Side-chain changes in a minibinder against a bacterial phosphatase-like domain

The binder covered a patch of loops and short helical stretches, rich in arginine, threonine and asparagine, on a beta-lactamase hydrolase-like protein phosphatase-like domain-containing protein from Pseudomonadota. It was an 80-residue helical design that faced this surface mainly with its third helix. Every structure and binding outcome described here was computed, and none was measured.

Target sequence: MAILKLDEHLYISPQLTKADAEQIAQLGIKTVICNRPDREEESQPDFAQIKQWLEQAGVTGFHHQPVTARDIQKHDVETFRQLIGQAEYPVLAYCRTGTRCSLLWGFRRAAEGMPVDEIIRRAQAAGVNLENFRERLDNARV

Starting binder: MSERLERLLAQLARFGARFPDDPEAQEKIRAYRAKMSTSFRADYRENGHSETTAIAEVQTDLGEFMNMIELEVAARRAQQ

Co-folded model of the target and the binder:
Amino acid sequence: MAILKLDEHLYISPQLTKADAEQIAQLGIKTVICNRPDREEESQPDFAQIKQWLEQAGVTGFHHQPVTARDIQKHDVETFRQLIGQAEYPVLAYCRTGTRCSLLWGFRRAAEGMPVDEIIRRAQAAGVNLENFRERLDNARV
Amino acid sequence: MSERLERLLAQLARFGARFPDDPEAQEKIRAYRAKMSTSFRADYRENGHSETTAIAEVQTDLGEFMNMIELEVAARRAQQ
């Protein structure tokens, strides 16, 4: 429900539904990245269903990069960076709560030298609390 | 009991205190608290993970769980 801006050209959201299509169109979102594995919950619309609903909203780029927060590795962070770097903007990334996509972004920004307090502050402004991930974000700065 | 696990359980308790009037959130938090101890024991005592690894996994799961609860509470409040 809450599609909020996390960074230049990047929005994040919890699980998307059909009802989000109007806001996605209004924001002019061109690319959607899903960081949630299909079938995590019985009622979850799968990525193919999201793609079908959002094509009518003007979205032309669709990428499925499923992760779990516990298993995010450096190569997942690099893949996410590459997907954003080659995407038509703006980009919307979603998972169940926005946490996984915010972490992928946050690990990259930490590696680039953004202070962890700022990463957490920006994620919170986009609706995602990353305080429990502070130690992992600190470790990403090396 | 691990001191780091005790700190995470205290974090969950402080988090739960923010929603005293949401019985669905309280029920989920109560159930989740029981799972935290069971998951830690399984990883550390039964599956051979180090204490540090087992704690990091509990802390990650807790972070996602608390974000989920906040979304659910917000959605219920928006319907009122």

Each trial altered the parent, meaning the best design up to that point, and was judged against it. All changes were to binder residues.

Trial 1. Glu64→Gln and Met68→Ile were made together in helix 3. Glu64 had lain against target Ala69 and Thr99 and formed a salt bridge with Arg100, while Met68 rested on target Arg96. Carrying both, the binder was predicted to bind far more poorly than the parent. It could not be placed reliably on the target. Glutamine keeps the shape of glutamate without its charge, so the lost salt bridge was a plausible cause, though the pair did not separate it from the isoleucine.

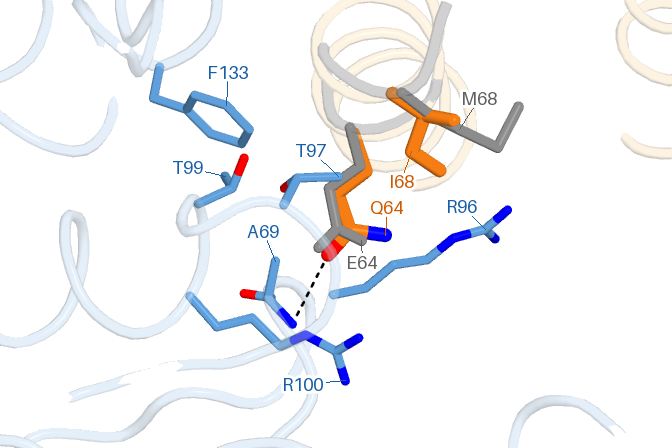
Glu64→Gln and Met68→Ile near target Arg96, Thr99 and Arg100, with old side chains gray, new ones orange and target residues blue. These views use one predicted model apiece and draw its polar contacts as dashes; the text goes by what most predictions agree on, which may be fewer bonds.

Trial 2. Asn67→Gln was paired with Met68→Glu, at the residue touching target Arg96. Asn67, in helix 3, had sat against target Thr97 and hydrogen-bonded to Thr99 and the backbone of Asn129. With these changes, contact with the target was expected to weaken greatly. The longer Gln67 reached target Val128 and the Gly127 backbone but lost the bond to Thr99. Glu68 formed a salt bridge with Arg96, yet also came close to the negative target Glu41. Either the shifted hydrogen bonds or the repulsion could have been responsible.

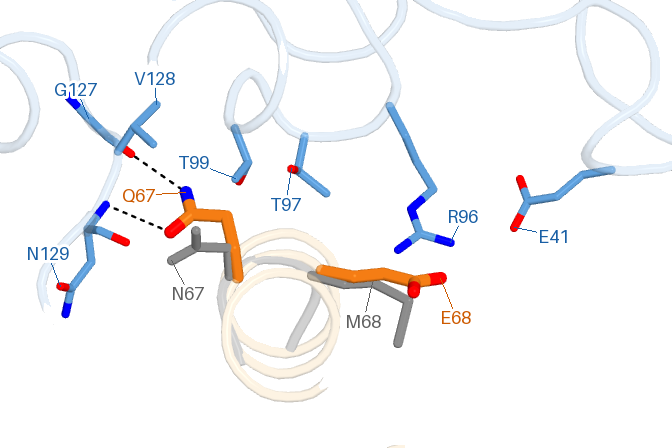
Asn67→Gln and Met68→Glu with target Glu41, Arg96, Thr99, Gly127 and Asn129.

Trial 3. Glu64→Ser alone replaced the partner of target Arg100. When it was introduced, the modelled complex was much weaker, and no dependable binding mode emerged. Serine is short and uncharged, and like glutamine cannot form a salt bridge, which suggested that the site needed a carboxylate able to reach the arginine. This variant, like the earlier ones, was dropped.

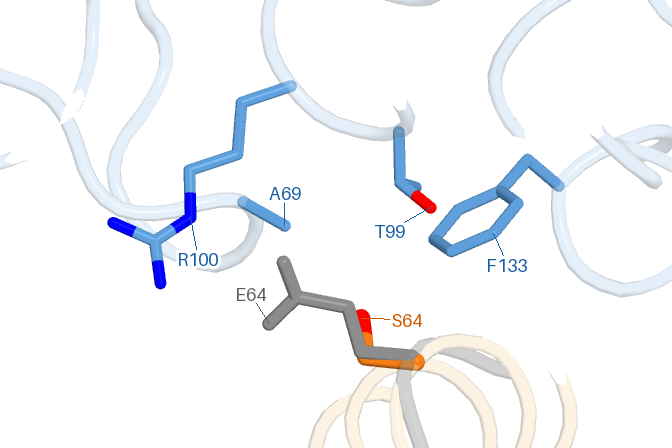
Glu64→Ser laid onto the parent's pose, with target Ala69, Thr99 and Arg100.

Trial 4. Glu57→Lys reversed the charge of a helix 3 residue that had leaned on target Arg70 and formed a salt bridge with it. Carrying the lysine, the binder was essentially unchanged in predicted binding, and the parent stayed. Lys57 still touched Arg70, now with like charges close together, and paired with target Asp71. The new bridge may have offset the repulsion, or the old one may have contributed little.

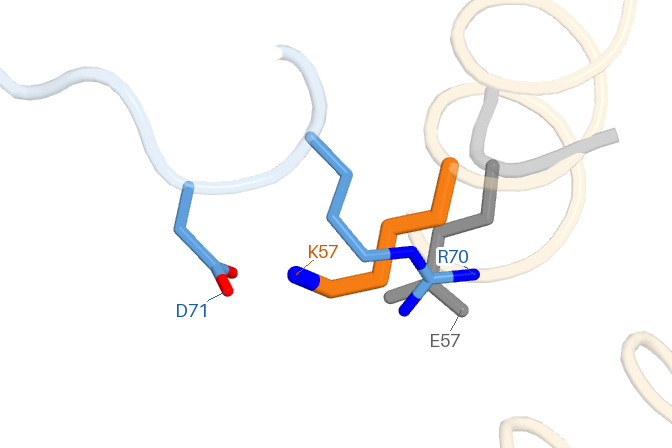
Glu57→Lys beside target Arg70 and Asp71.

Trial 5. Gln11→Glu and Asn67→Pro were combined. Gln11, in helix 1, had hydrogen-bonded to target Asn132, and Asn67 to target Thr99 and Asn129. When both were applied, computed binding fell steeply, leaving the binder's position uncertain. Proline lacks the side-chain amide and tends to disrupt a helix, making it the likelier culprit, although Glu11 was never tested alone.

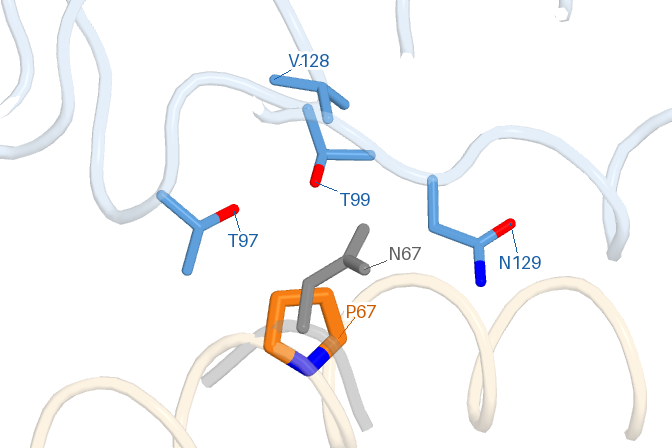
Asn67→Pro with target Thr97, Thr99, Val128 and Asn129.

Trial 6. Leu62→Thr and Leu71→Phe changed helix 3 residues that had, respectively, grazed target Asn132 and nestled against target Pro14 and Thr97. With the pair introduced, the complex was predicted to be weaker. Thr62 remained marginal, and Phe71 kept Pro14 but lost Thr97. Binder Gln59 also lost its hydrogen bonds to Asn132 and Glu64 left Thr99, while binder Glu72 paired with Arg96, close to the like-charged Glu41. These scattered effects suggested that the helix had shifted, perhaps to accommodate the ring.

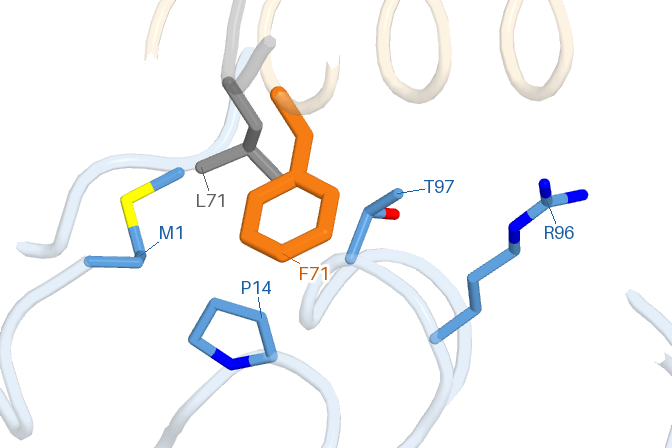
Leu71→Phe with target Met1, Pro14, Arg96 and Thr97.

Trial 7. Thr60→Ile altered a helix 3 residue that had fitted against target Ala69, Arg70 and Phe133 and hydrogen-bonded to Arg136. Carrying it, the binder was severely impaired in predicted binding. Ile60 touched all the same neighbors but could not form the hydrogen bond. A larger, nonpolar group beside the arginine was probably a poor substitute for a hydroxyl.

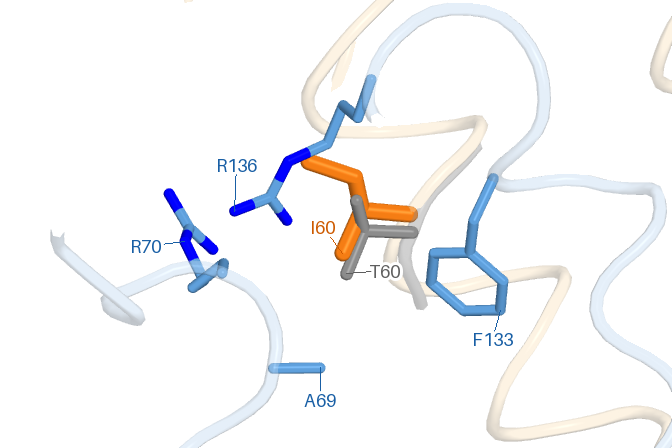
Thr60→Ile among target Ala69, Arg70, Phe133 and Arg136.

Trial 8. Met68→Tyr came with Glu70→Ser, also in helix 3. The methionine had rested on target Arg96, and the glutamate had only brushed target Asn129. When these were applied, binding was expected to persist much as before, so neither was kept. Tyr68 lay against Arg96 in its turn, and Ser70 made no lasting contact. The arginine's flank apparently accepted a ring about as well as a flexible chain.

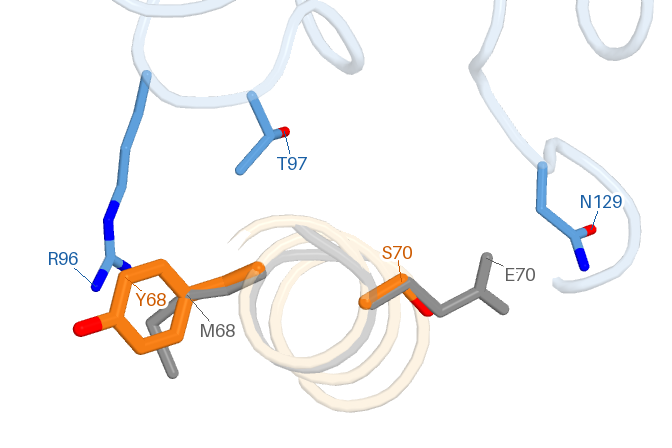
Met68→Tyr and Glu70→Ser with target Arg96, Thr97 and Asn129.

Trial 9. Glu57→Asn put a shorter, neutral side chain in place of the acid paired with target Arg70. When it was introduced, the modelled complex was tighter, and this design became the parent. Asn57 still lay against Arg70, without a salt bridge. Together with the lysine result, this implied that negative charge was dispensable here, though the contacts did not explain the gain itself.

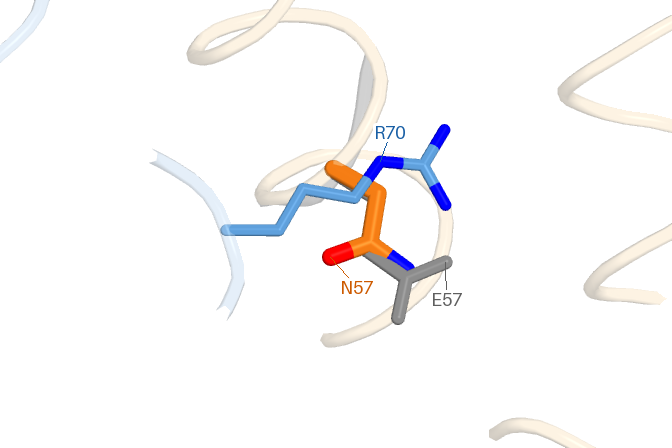
Glu57→Asn beside target Arg70.

Trial 10. Tyr32→Met and Thr60→Ser were added to the Asn57 parent. Tyr32, in helix 2, had made no steady contact with the target, whereas Thr60 was hydrogen-bonded to target Arg136 beside Ala69, Arg70 and Phe133. Carrying both, the binder improved in predicted binding and became the new parent. Met32 also stayed off the target. Ser60 gave up Ala69 but kept the other contacts, including the hydrogen bond, and binder Gln59 exchanged its backbone-mediated bonds with Asn132 for a side-chain bond. A smaller hydroxyl residue may have seated better, but an effect of Met32 on the fold could not be excluded.

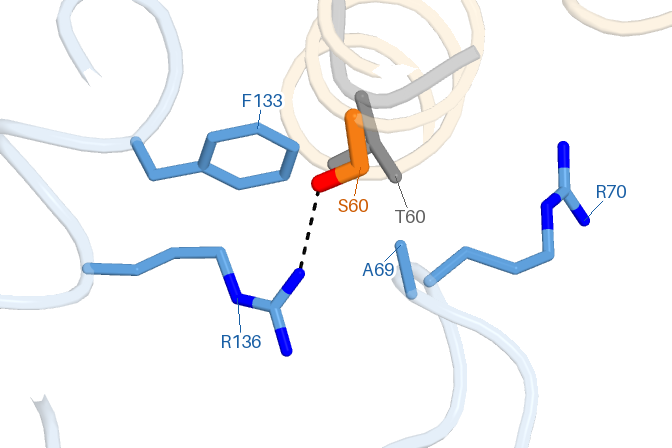
Thr60→Ser among target Ala69, Arg70, Phe133 and Arg136.

Trial 11. Gln59→Thr and Met68→Val replaced helix 3 residues that had contacted target Asn132 and Arg96, respectively. With both applied, computed binding held about level, and the parent was retained. Thr59 bonded to Asn132 through its backbone, and Val68 touched Thr97 as well as Arg96. Binder Asn67 lay less closely against Asn129, and binder Lys28 approached the like-charged Arg96. Small gains and losses may have cancelled.

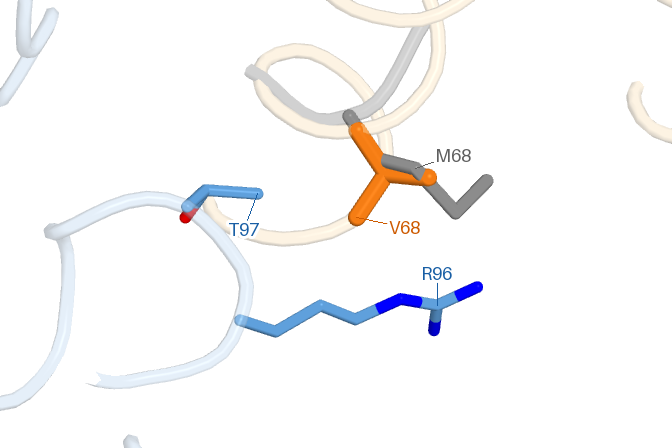
Met68→Val with target Arg96 and Thr97.

Trial 12. Asp43→Trp was combined with Asn67→His. In this parent Asp43, in helix 2, formed a salt bridge with target Arg70, and Asn67 still bonded to target Thr99 and Asn129. When the pair was introduced, the predicted complex was far weaker. Trp43 merely leaned on Arg70, and His67 bonded instead to the backbones of target Thr97 and Gly127. As with glutamine, new bonds at 67 may not have made up for losing Thr99, but the missing salt bridge could also have contributed.

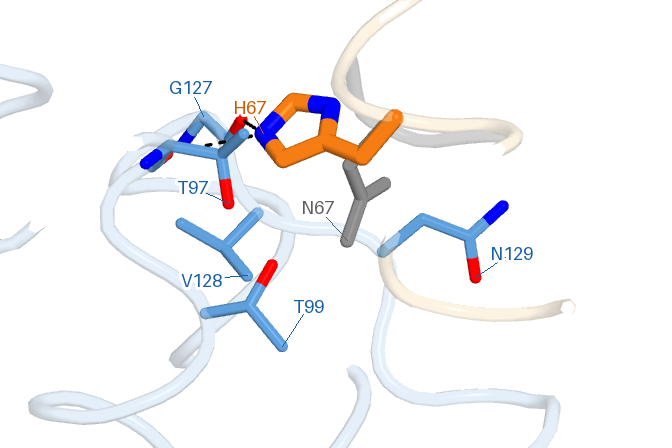
Asn67→His with target Thr97, Thr99, Gly127, Val128 and Asn129.

Trial 13. Met68→Val was made alone, at the contact with target Arg96. Carrying it, the binder was about equal to the parent in predicted binding, and it was not adopted. Valine again added Thr97 while binder Asn67 eased away from Asn129. This tolerance of a branched side chain pointed further toward Gln64 as the problem in trial 1.

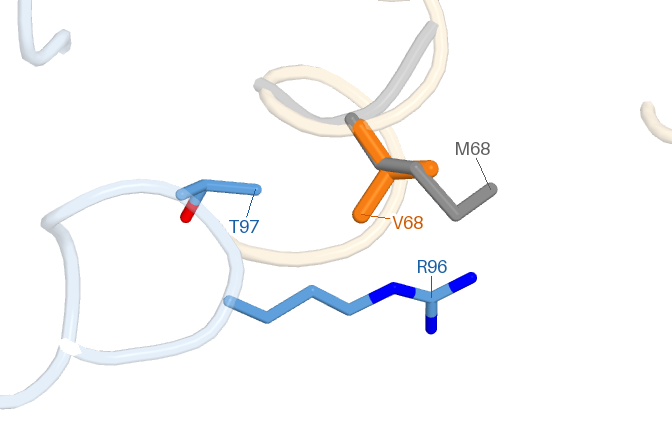
Met68→Val on its own, beside target Arg96 and Thr97.

Trial 14. Asn67→Tyr changed only the residue linking target Thr99 to the Asn129 backbone. When it was applied, binding was expected to weaken drastically, and the models gave no trustworthy placement. The ring was probably too large for the space and unable to reproduce the short amide's hydrogen bonds, consistent with the other variants altered here.

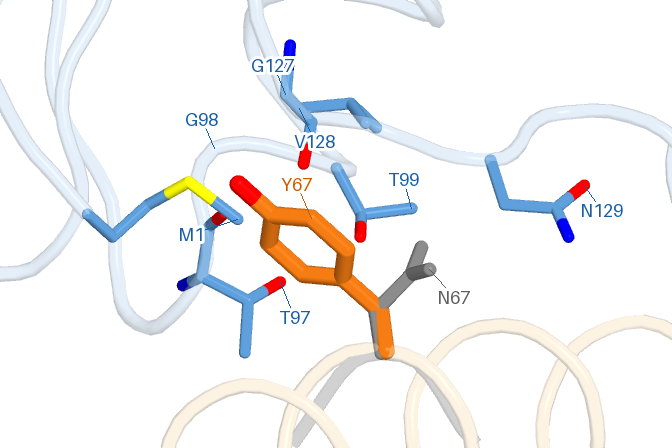
Asn67→Tyr laid onto the parent's pose, with target Thr97, Gly98, Thr99 and Gly127 to Asn129.

Trial 15. Asn57→Phe and Leu62→Phe replaced one residue lying against target Arg70 and another just within reach of target Asn132. With both introduced, the modelled complex was weaker. Phe57 kept the Arg70 contact and Phe62 pressed against Asn132, but binder Gln11 lost its hydrogen bond to that asparagine. Phe62 may have crowded it out, although the two rings were not tested separately.

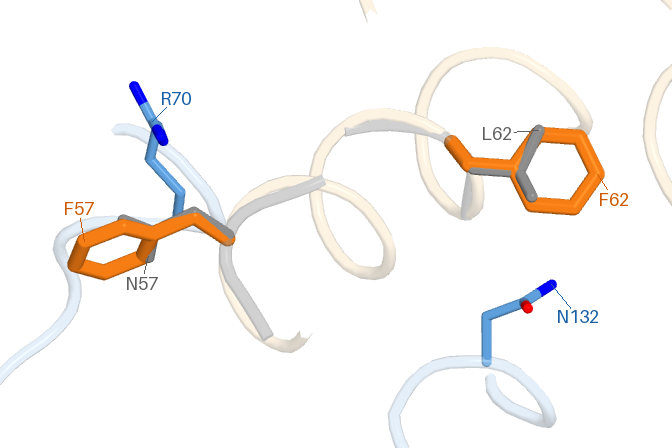
Asn57→Phe and Leu62→Phe with target Arg70 and Asn132.

Trial 16. Met66→Glu altered a helix 3 residue that had skimmed target Asn132. Carrying it, the binder showed no real change in predicted binding, so the parent stood. Glu66 hydrogen-bonded to Asn132 while binder Gln59 ceased to, apparently trading one partner for another. Binder Glu64 gained a bond to the target Ala69 backbone but left Thr99, and Asn67 loosened against Asn129.

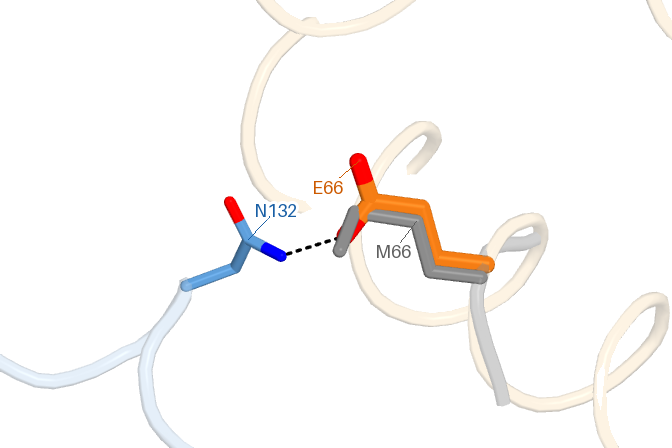
Met66→Glu beside target Asn132.

Trial 17. Gln59→Thr was paired with Ala75→Arg. The glutamine had bonded to target Asn132, while the alanine, farther along helix 3, had no consistent partner. When both were applied, computed binding stayed about the same, and neither was kept. Thr59 again used its backbone to hold Asn132, Arg75 only grazed target Pro14, and binder Leu71 lost Thr97. The long arginine seemed to find little to engage.

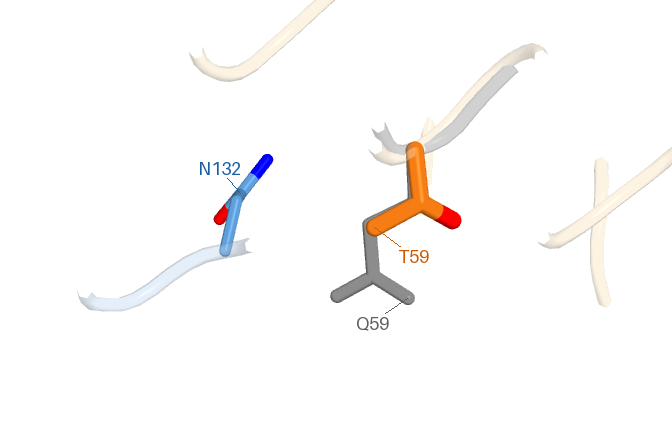
Gln59→Thr beside target Asn132.

The best design overall came from trial 10. It carried Tyr32→Met, Glu57→Asn and Thr60→Ser, and was predicted to bind far better than the starting design, with a confidently modelled interface.

Final binder: MSERLERLLAQLARFGARFPDDPEAQEKIRAMRAKMSTSFRADYRENGHSETTAIANVQSDLGEFMNMIELEVAARRAQQ

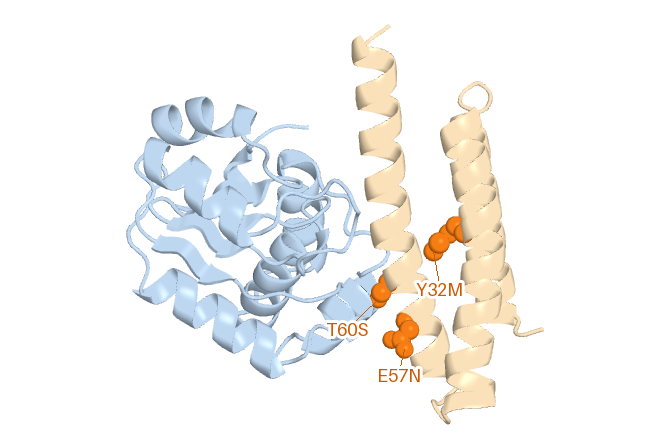
The final complex, with the target pale blue, the binder pale orange and the side chains that differ from the start as orange spheres.

The predictions favored a binder anchored by well-fitted polar side chains on helix 3: a small hydroxyl at 60 for target Arg136, glutamate at 64 for target Arg100, and asparagine at 67 for target Thr99 and the Asn129 backbone. At 57, neutral asparagine did better than either charge tried. In the final model, binder Asp43 and Asp61 paired with target Arg70, binder Arg4 with target Glu135, and binder Gln11 and Gln59 with target Asn132, while binder Leu71 covered target Met1, Pro14 and Thr97. Positions 59, 66 and 68 appeared tolerant, and added contacts there brought no predicted gain. The models argued most strongly against losing the hydroxyl at 60, removing the acid at 64 or replacing Asn67. Less certainly, because these came only in pairs, they disfavored phenylalanine at 57, 62 or 71 and an acid at 68, near target Glu41.